# Mutating a helical minibinder against a FlgD/Vpr Ig-like domain

A surface built from β-strands and loops poses an awkward chemical problem for a helical binder. Nonpolar side chains must be covered closely enough to exclude water, without leaving nearby amides and charges stripped of partners. The target here was a FlgD/Vpr Ig-like domain-containing protein from the FCB group, possibly represented by just one domain, and the binder was an 86-residue minibinder with four helices.

Target sequence: MAAKIAAAQPESAFLYPAAPNPFNSSVQIRFGLPSETSVELSVYNVLGQRVRVLPNQLRPAGIHRVPWDGLNDAGLSAASGVYFVQISTPTWQAVRKIALIR

Starting binder: DDEDIEEMFREMEEMFGILAEYFERQGRKPFAEVAQQMGTEFREGFKQLPSDEEKRELIRQYLDQFDEAMKDGKDEFAEFERRRRR

Folding the sequences together gives this model.
Amino acid sequence: MAAKIAAAQPESAFLYPAAPNPFNSSVQIRFGLPSETSVELSVYNVLGQRVRVLPNQLRPAGIHRVPWDGLNDAGLSAASGVYFVQISTPTWQAVRKIALIR
Amino acid sequence: DDEDIEEMFREMEEMFGILAEYFERQGRKPFAEVAQQMGTEFREGFKQLPSDEEKRELIRQYLDQFDEAMKDGKDEFAEFERRRRR
Repeated sequence: MAAKIAAAQPESAFLYPAAPNPFNSSVQIRFGLPSETSVELSVYNVLGQRVRVLPNQLRPAGIHRVPWDGLNDAGLSAASGVYFVQISTPTWQAVRKIALIR
Repeated sequence: DDEDIEEMFREMEEMFGILAEYFERQGRKPFAEVAQQMGTEFREGFKQLPSDEEKRELIRQYLDQFDEAMKDGKDEFAEFERRRRR
């Protein structure tokens, strides 16, 4: 019996490259979850200061896409530059950089 | 002019190292790892750029980002950096 992997759940949690990157208005943060878990996504500037938090949210297993519109927690445009995207679950975290070019 | 760009390069290289150490001391290992990768990518990108103008622009873009982040006036990174130099 050949294993069929198409449409399979991810085997482990993973933070994929964001797209587009660099971005000028919106970027899709992409990640995979091997099982249902709570997820928090946060965006930090180059010095690790938090710019935006997306609320903690229970998400099913699978591939997820979450947009960031380049706005900070106050609803104002973030400056052009490099940002860190952090994804956190109770058992895992990952960070990737993205670049906002206005 | 050439001395200026080389000094700016060394300063930016050092800044990424200091940033990685700053994140490490905060227990933010994934951020420290990305900061280290940024330093490596900066060095490689700088060496591959064909002109001094492009090299200078790369450095300026990063310096502007650090300056923008520190202009909120309460950045613990800026204090950490100054104390390390003592």

Every structure and outcome described here came from prediction, and nothing was measured. Each candidate carried mutations in the binder and was compared with its parent, the best design up to that point.

In the starting model, the binder's first, third and fourth helices gathered around the target's Val46–Gln49 loop. Its second helix lay across the target strands bearing Phe84, Val95 and Lys97.

## M12T/D72A

M12T/D72A left the ranking essentially unchanged, and the parent was retained. Neither methionine nor threonine at position 12, in the first helix, engaged the target steadily. Binder loop residue 72 only grazed the target's Gln49, whether aspartate or alanine, so both sites appeared peripheral.

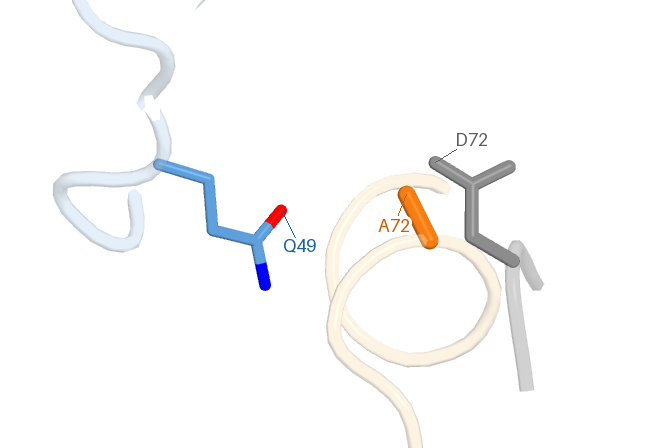
D72A is shown beside the target's Gln49, with the old side chain gray, the new one orange and target residues blue. Throughout, dashed lines are the polar contacts of just the one model drawn; the text follows the consensus of the predictions, so the two can differ.

## L19A/F66I

L19A/F66I was computed to be strongly unfavorable. Leu19 in the first helix and Phe66 in the third had both covered the target's Leu47, with Phe66 also reaching Val46. The candidate could not be placed reliably, plausibly because shrinking both side chains opened the pocket around that leucine.

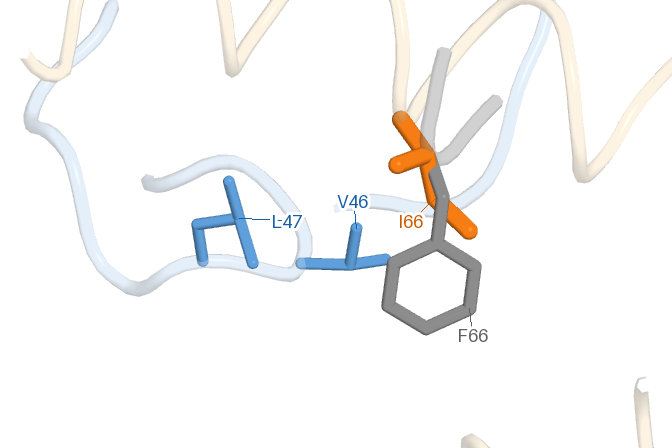
F66I is shown with the target's Val46 and Leu47.

## R28K/M38L

This candidate, R28K/M38L, ranked lower than the parent. Binder loop residue Arg28 had hydrogen-bonded to the backbone of the target's Gly48, whereas lysine made no lasting contact. In the second helix, Leu38 preserved methionine's contacts with the target's Val82, Phe84 and Lys97. Losing the guanidinium group was therefore the likelier cost, although it was not tested alone.

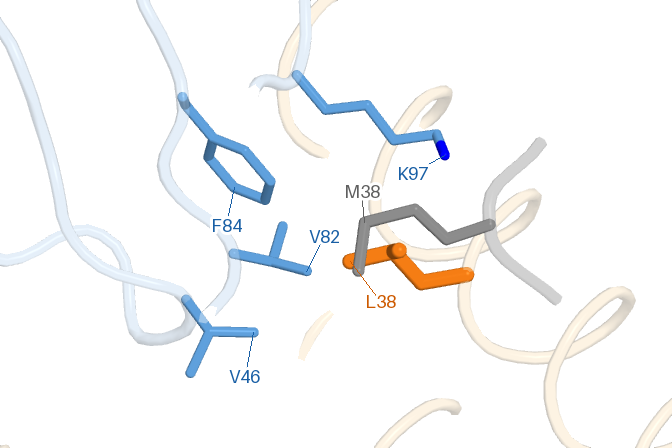
M38L is shown among the target's Val46, Val82, Phe84 and Lys97.

## E41Y/Q65M/F77I

E41Y/Q65M/F77I was predicted to destabilize the complex severely. It removed the salt bridge from second-helix Glu41 to the target's Lys97, the polar side chain of third-helix Gln65, which had hydrogen-bonded to the target's Val82 backbone, and the fourth-helix Phe77 ring against the target's Leu47. No dependable binding mode emerged, and these losses could not be separated.

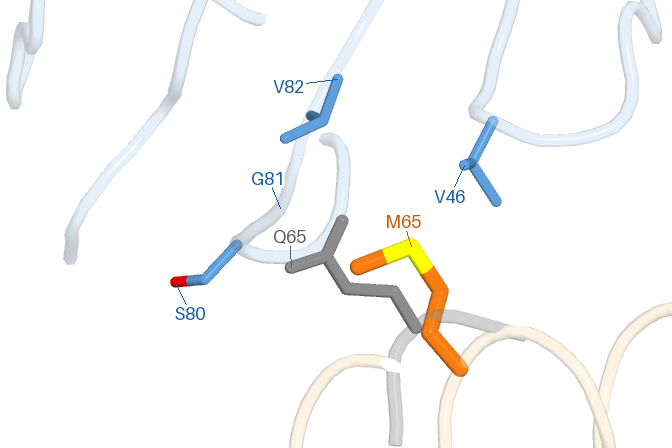
Q65M is shown near the target's Val46, Gly81 and Val82, with the candidate laid onto the parent's pose.

## F23Y/M70A

With F23Y/M70A, the design ranked far lower. First-helix Phe23 had touched the target's Leu47, Gly48 and Phe84. Tyrosine added hydrogen bonds to the target backbone at Val46 and Gly48 but left Leu47, which the binder's Leu19 also lost and third-helix Ala70, unlike methionine, scarcely reached. The new polar bonds apparently did not repay the lost nonpolar cover.

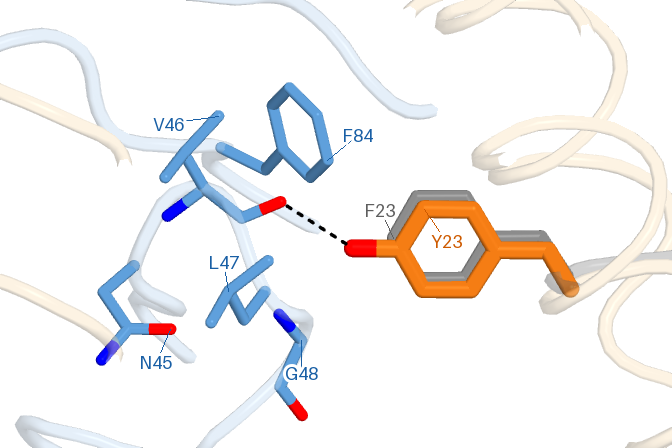
F23Y is shown with the target's Asn45–Gly48 segment and Phe84.

## D2E/F77Y/R83A

The calculation found D2E/F77Y/R83A unfavorable. Binder positions 2 and 83 had no persistent target contacts before or after, and Tyr77 met the target's Leu47 as phenylalanine had. A hydroxyl may have suited this nonpolar setting poorly, but the contacts did not explain the decline.

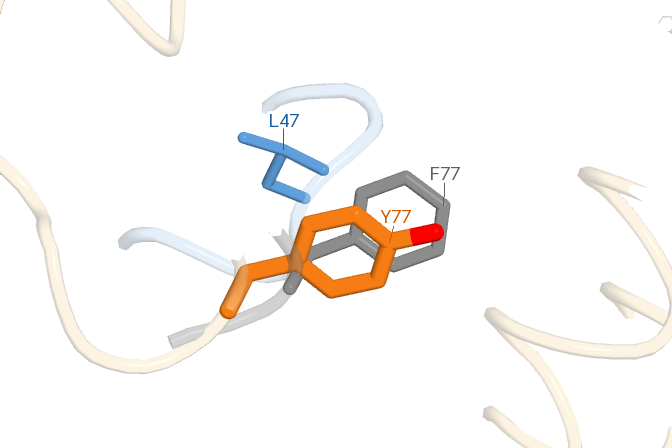
F77Y is shown against the target's Leu47.

## F23L/Q65S/D75M

F23L/Q65S/D75M was predicted to destabilize the complex. The binder's Leu23 still reached the target's Phe84 but no longer Leu47 or Gly48, and Met75 gave up the hydrogen bond from loop residue Asp75 to the target's Gln49. Ser65 kept the bond to the target's Val82 backbone and touched Val46. The weakened hold on the target loop was the more probable cause.

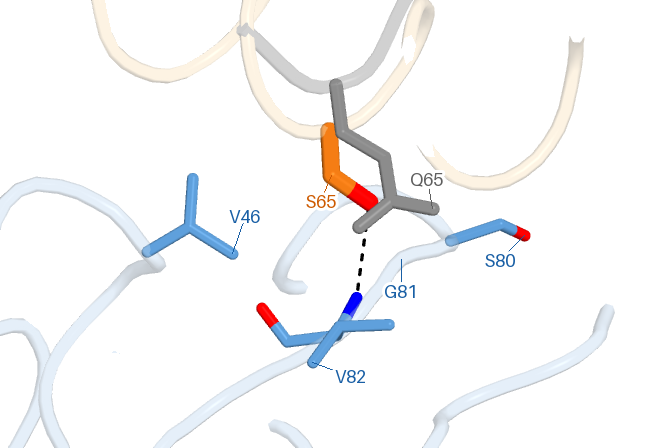
Q65S is shown with the target's Val46, Ser80, Gly81 and Val82.

## E41R/A69P/M70L

A large drop in rank followed E41R/A69P/M70L. Arg41 put a positive charge where the binder had formed its salt bridge with the target's Lys97. In the third helix, Pro69 lost alanine's contact with the target's Leu47, and Leu70 met Gln49 instead of that leucine. Proline, lacking a backbone NH, may also have distorted the helix.

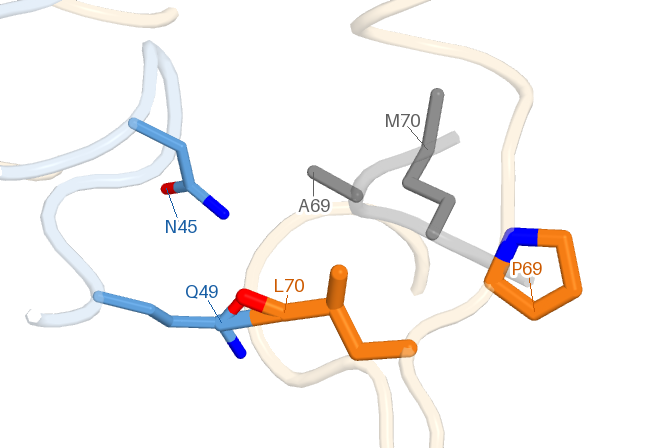
A69P and M70L are shown near the target's Asn45 and Gln49, with the parent laid onto the new pose.

## Q61L/Q65S/G73A

Q61L/Q65S/G73A was computed to be favorable and became the new parent. Third-helix Gln61 and loop residue Gly73 had made no stable target contacts, but Leu61 now rested against the target's Val82 and Ala73 against Gln49. Ser65 again bonded to the Val82 backbone and touched Val46.

Elsewhere, the binder's Tyr62 and Asp72 backbone gained hydrogen bonds to the target's Lys97 and Gln49, respectively, while binder Ala69 reached Asn45 and binder Met38 left Val82. Added nonpolar cover and a closer third helix offered a reasonable explanation, though no single mutation could be credited.

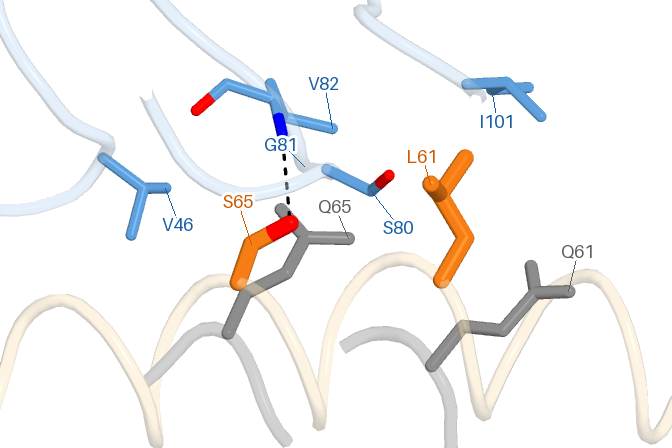
Q65S and Q61L are shown with the target's Val46, Ser80, Gly81, Val82 and Ile101.

## M38T/Y62F/E68K

Against the new parent, M38T/Y62F/E68K ranked much lower. The binder's short Thr38 retained contact with the target's Lys97 but lost Phe84. In the third helix, Phe62 lacked the hydroxyl that had bonded to Lys97, and Lys68 hardly met the target's Ala79, which glutamate had touched. Binder Leu61 also moved off the target's Val82, suggesting a broader change in fit.

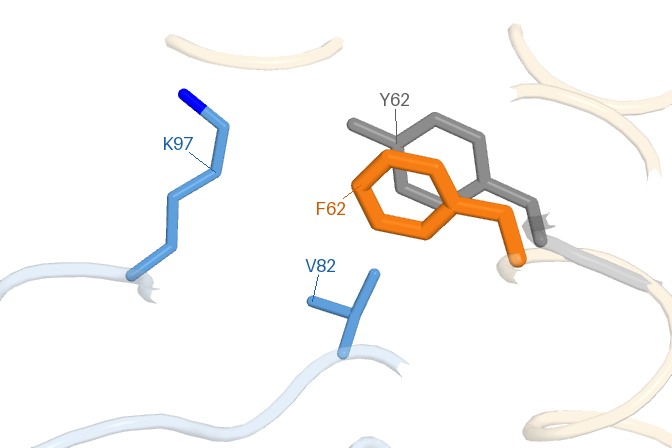
Y62F is shown beside the target's Val82 and Lys97.

## F66D/F77T

F66D/F77T was predicted to be highly destabilizing, and its position on the target was uncertain. Both binder phenylalanines had lined the pocket for the target's Leu47. Small polar replacements probably left that leucine poorly covered, and burying an aspartate there would carry a steep desolvation cost.

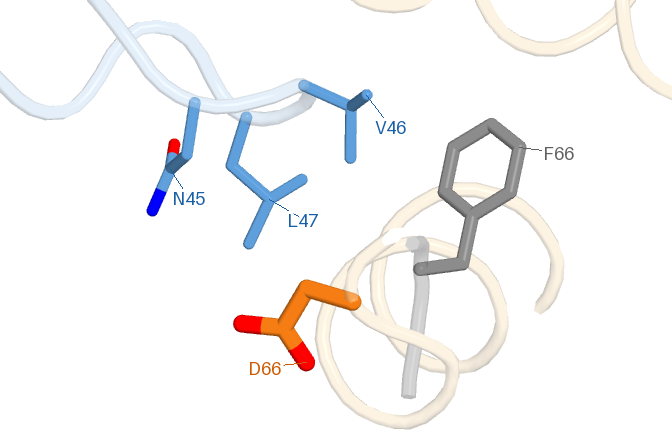
F66D is shown with the target's Asn45, Val46 and Leu47.

## P30T/A69I

The pair P30T/A69I ranked far below the parent and yielded no trustworthy arrangement. Pro30, early in the second helix, had touched the target's Gln93 and Val95, while binder Ala69 had sat against the target's Asn45 and Leu47. A branched isoleucine may have crowded the latter site, though a contribution from threonine remained possible.

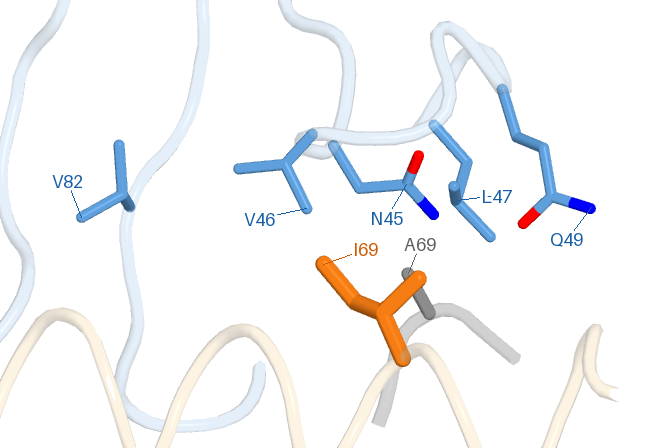
A69I is shown among the target's Asn45, Val46, Leu47, Gln49 and Val82.

## F31V/D72V/F77M

F31V/D72V/F77M was computed to be very unfavorable, with no well-defined docking. Second-helix Phe31 had spanned the target's Tyr44, Phe84, Gln86 and Val95, a patch that valine was probably too small to cover. Met77 also removed a binder ring from the target's Leu47. Binder Asp72 had bonded to the target's Gln49 through its backbone, making that side chain a weaker suspect.

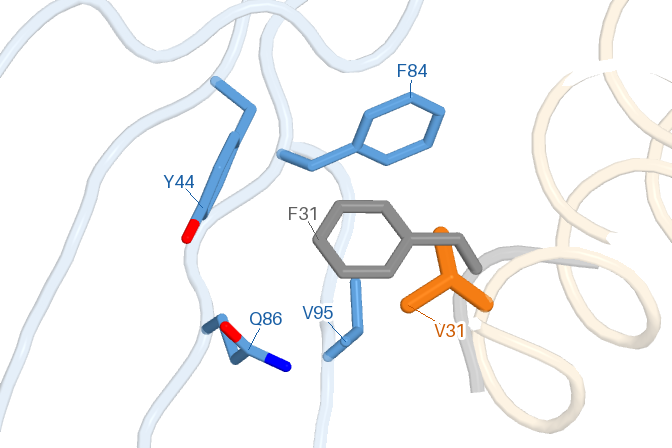
F31V is shown with the target's Tyr44, Phe84, Gln86 and Val95, with the candidate laid onto the parent's pose.

## L19F/F66K/A69Y

The prediction for L19F/F66K/A69Y was a major destabilization. All three binder positions had bordered the target's Leu47. Larger rings at 19 and 69 could have overfilled the pocket, while Lys66 brought a charge into it. The complex was too uncertain to distinguish these possibilities.

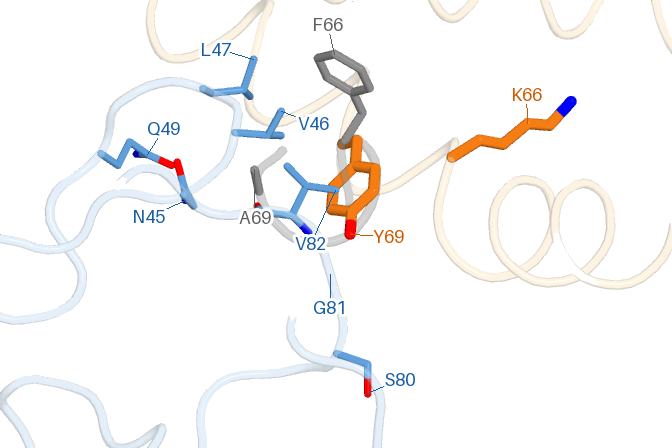
A69Y and F66K are shown near the target's Asn45–Leu47, Gln49 and Ser80–Val82, with the candidate laid onto the parent's pose.

## F23A/A69Y

F23A/A69Y ranked much lower and did not settle convincingly on the target. Ala23 removed the binder ring that had bridged the target's Leu47, Gly48 and Phe84, while Tyr69 added bulk beside the target's Asn45 and Leu47. A gap on one side of that loop and crowding on the other were both plausible.

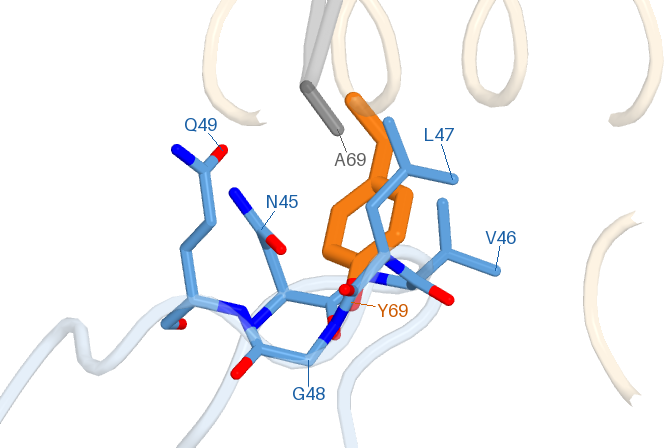
A69Y is shown beside the target's Asn45–Gln49 segment, with the candidate laid onto the parent's pose.

## P30L/F66Y/D72E

The combination P30L/F66Y/D72E was computed to be unfavorable. The binder's Leu30 maintained contact with the target's Gln93 and Val95, and Glu72 kept the backbone bond to Gln49. Binder Tyr66, however, touched the target's Leu47 without Val46, hinting that the added hydroxyl disturbed the fit. The bond from binder Tyr62 to target Lys97 also disappeared.

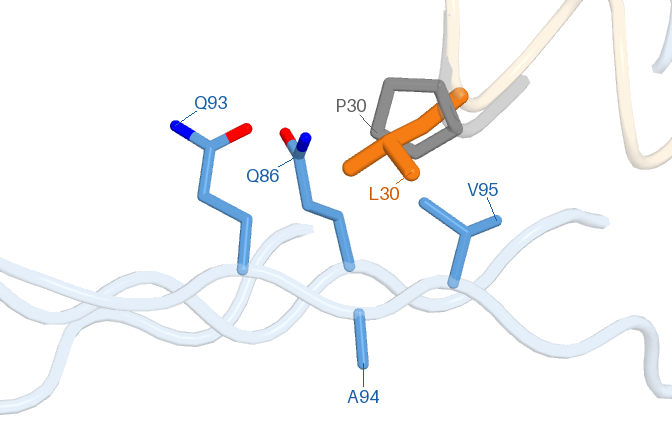
P30L is shown with the target's Gln86, Gln93, Ala94 and Val95.

## R28M/E41A/D72S

R28M/E41A/D72S fell sharply in rank. The binder's Met28 could not reproduce arginine's hydrogen bond to the target's Gly48, and Ala41 abolished the salt bridge to Lys97. Binder Ser72 added a hydrogen bond to the target's Gln49, which seemingly could not offset the loss of both polar anchors.

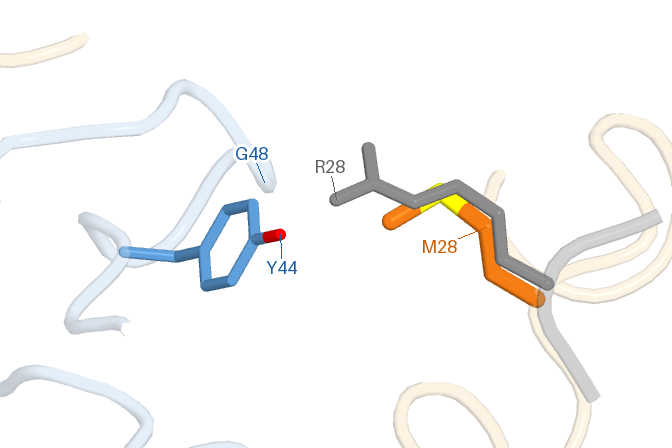
R28M is shown near the target's Tyr44 and Gly48.

## F16I/M70R

F16I/M70R was predicted to stabilize the complex and replaced the parent. First-helix position 16 had no sustained target contact with either side chain, and Arg70 only brushed the target's Leu47, which methionine had contacted. Binder Leu19 gained the target's Val46, and binder Val34 gained Arg96 and Lys97, while the Tyr62 bond to target Lys97 and the Ala73 contact with target Gln49 vanished. The helices may have repacked, but the mutated residues' own contacts did not account for the gain.

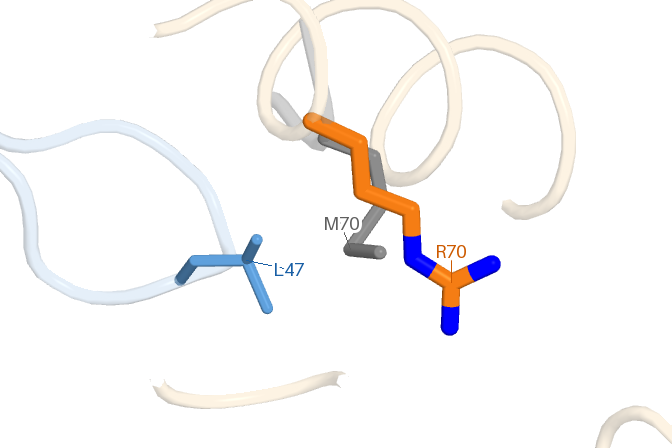
M70R is shown beside the target's Leu47.

## P30L/E81K

P30L/E81K was computed to be roughly neutral and was not carried forward. The binder's Leu30 added the target's Ala94 to proline's contacts with Gln93 and Val95, and fourth-helix position 81 remained unengaged. Small gains and losses elsewhere may have canceled out. Leucine thus appeared tolerable at position 30.

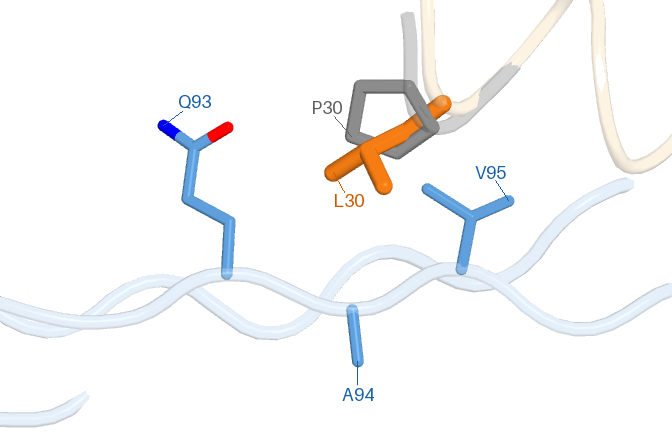
P30L is shown with the target's Gln93, Ala94 and Val95.

## The final design and the preferences of the site

The best design carried F16I/Q61L/Q65S/M70R/G73A. It ranked far higher than the starting binder, and its interface was predicted with confidence.

Final binder: DDEDIEEMFREMEEMIGILAEYFERQGRKPFAEVAQQMGTEFREGFKQLPSDEEKRELIRLYLDSFDEARKDAKDEFAEFERRRRR

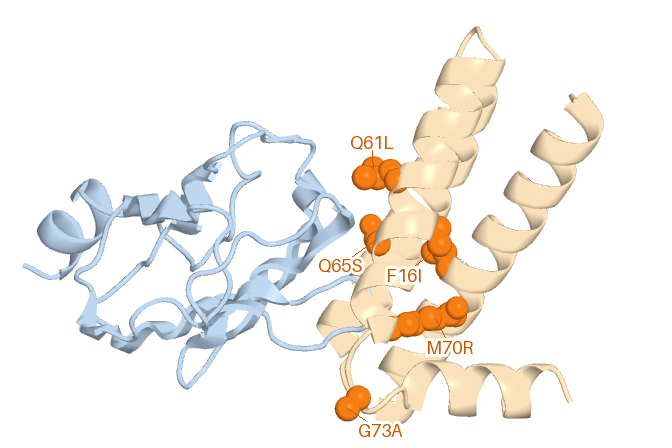
The final complex is shown with the target pale blue, the binder pale orange and side chains that differ from the start as orange spheres.

Because mutations were always combined, the preferences at individual positions remained inferences. Above all, the predictions favored a nonpolar pocket around the target's Val46 and Leu47, built from the binder's Leu19, Phe23, Phe66 and Phe77, with a small Ala69 alongside. Binder position 70 did not need to stay nonpolar. Over the target strands, they favored an aromatic Phe31 and nonpolar Val34 and Met38 covering the Phe84–Val95 patch, with proline or leucine at binder position 30.

Around the target's Val82, the favored binder combined Leu61 and Tyr62 with a small Ser65 bonded to the target backbone. The predictions also favored keeping binder Arg28 against the target's Gly48 backbone and an acidic Glu41 opposite its Lys97. They argued against shrinking the binder's interface rings, adding hydroxyls or charges at 23, 66 or 77, placing bulk or proline at 69, and trading nonpolar cover for extra hydrogen bonds.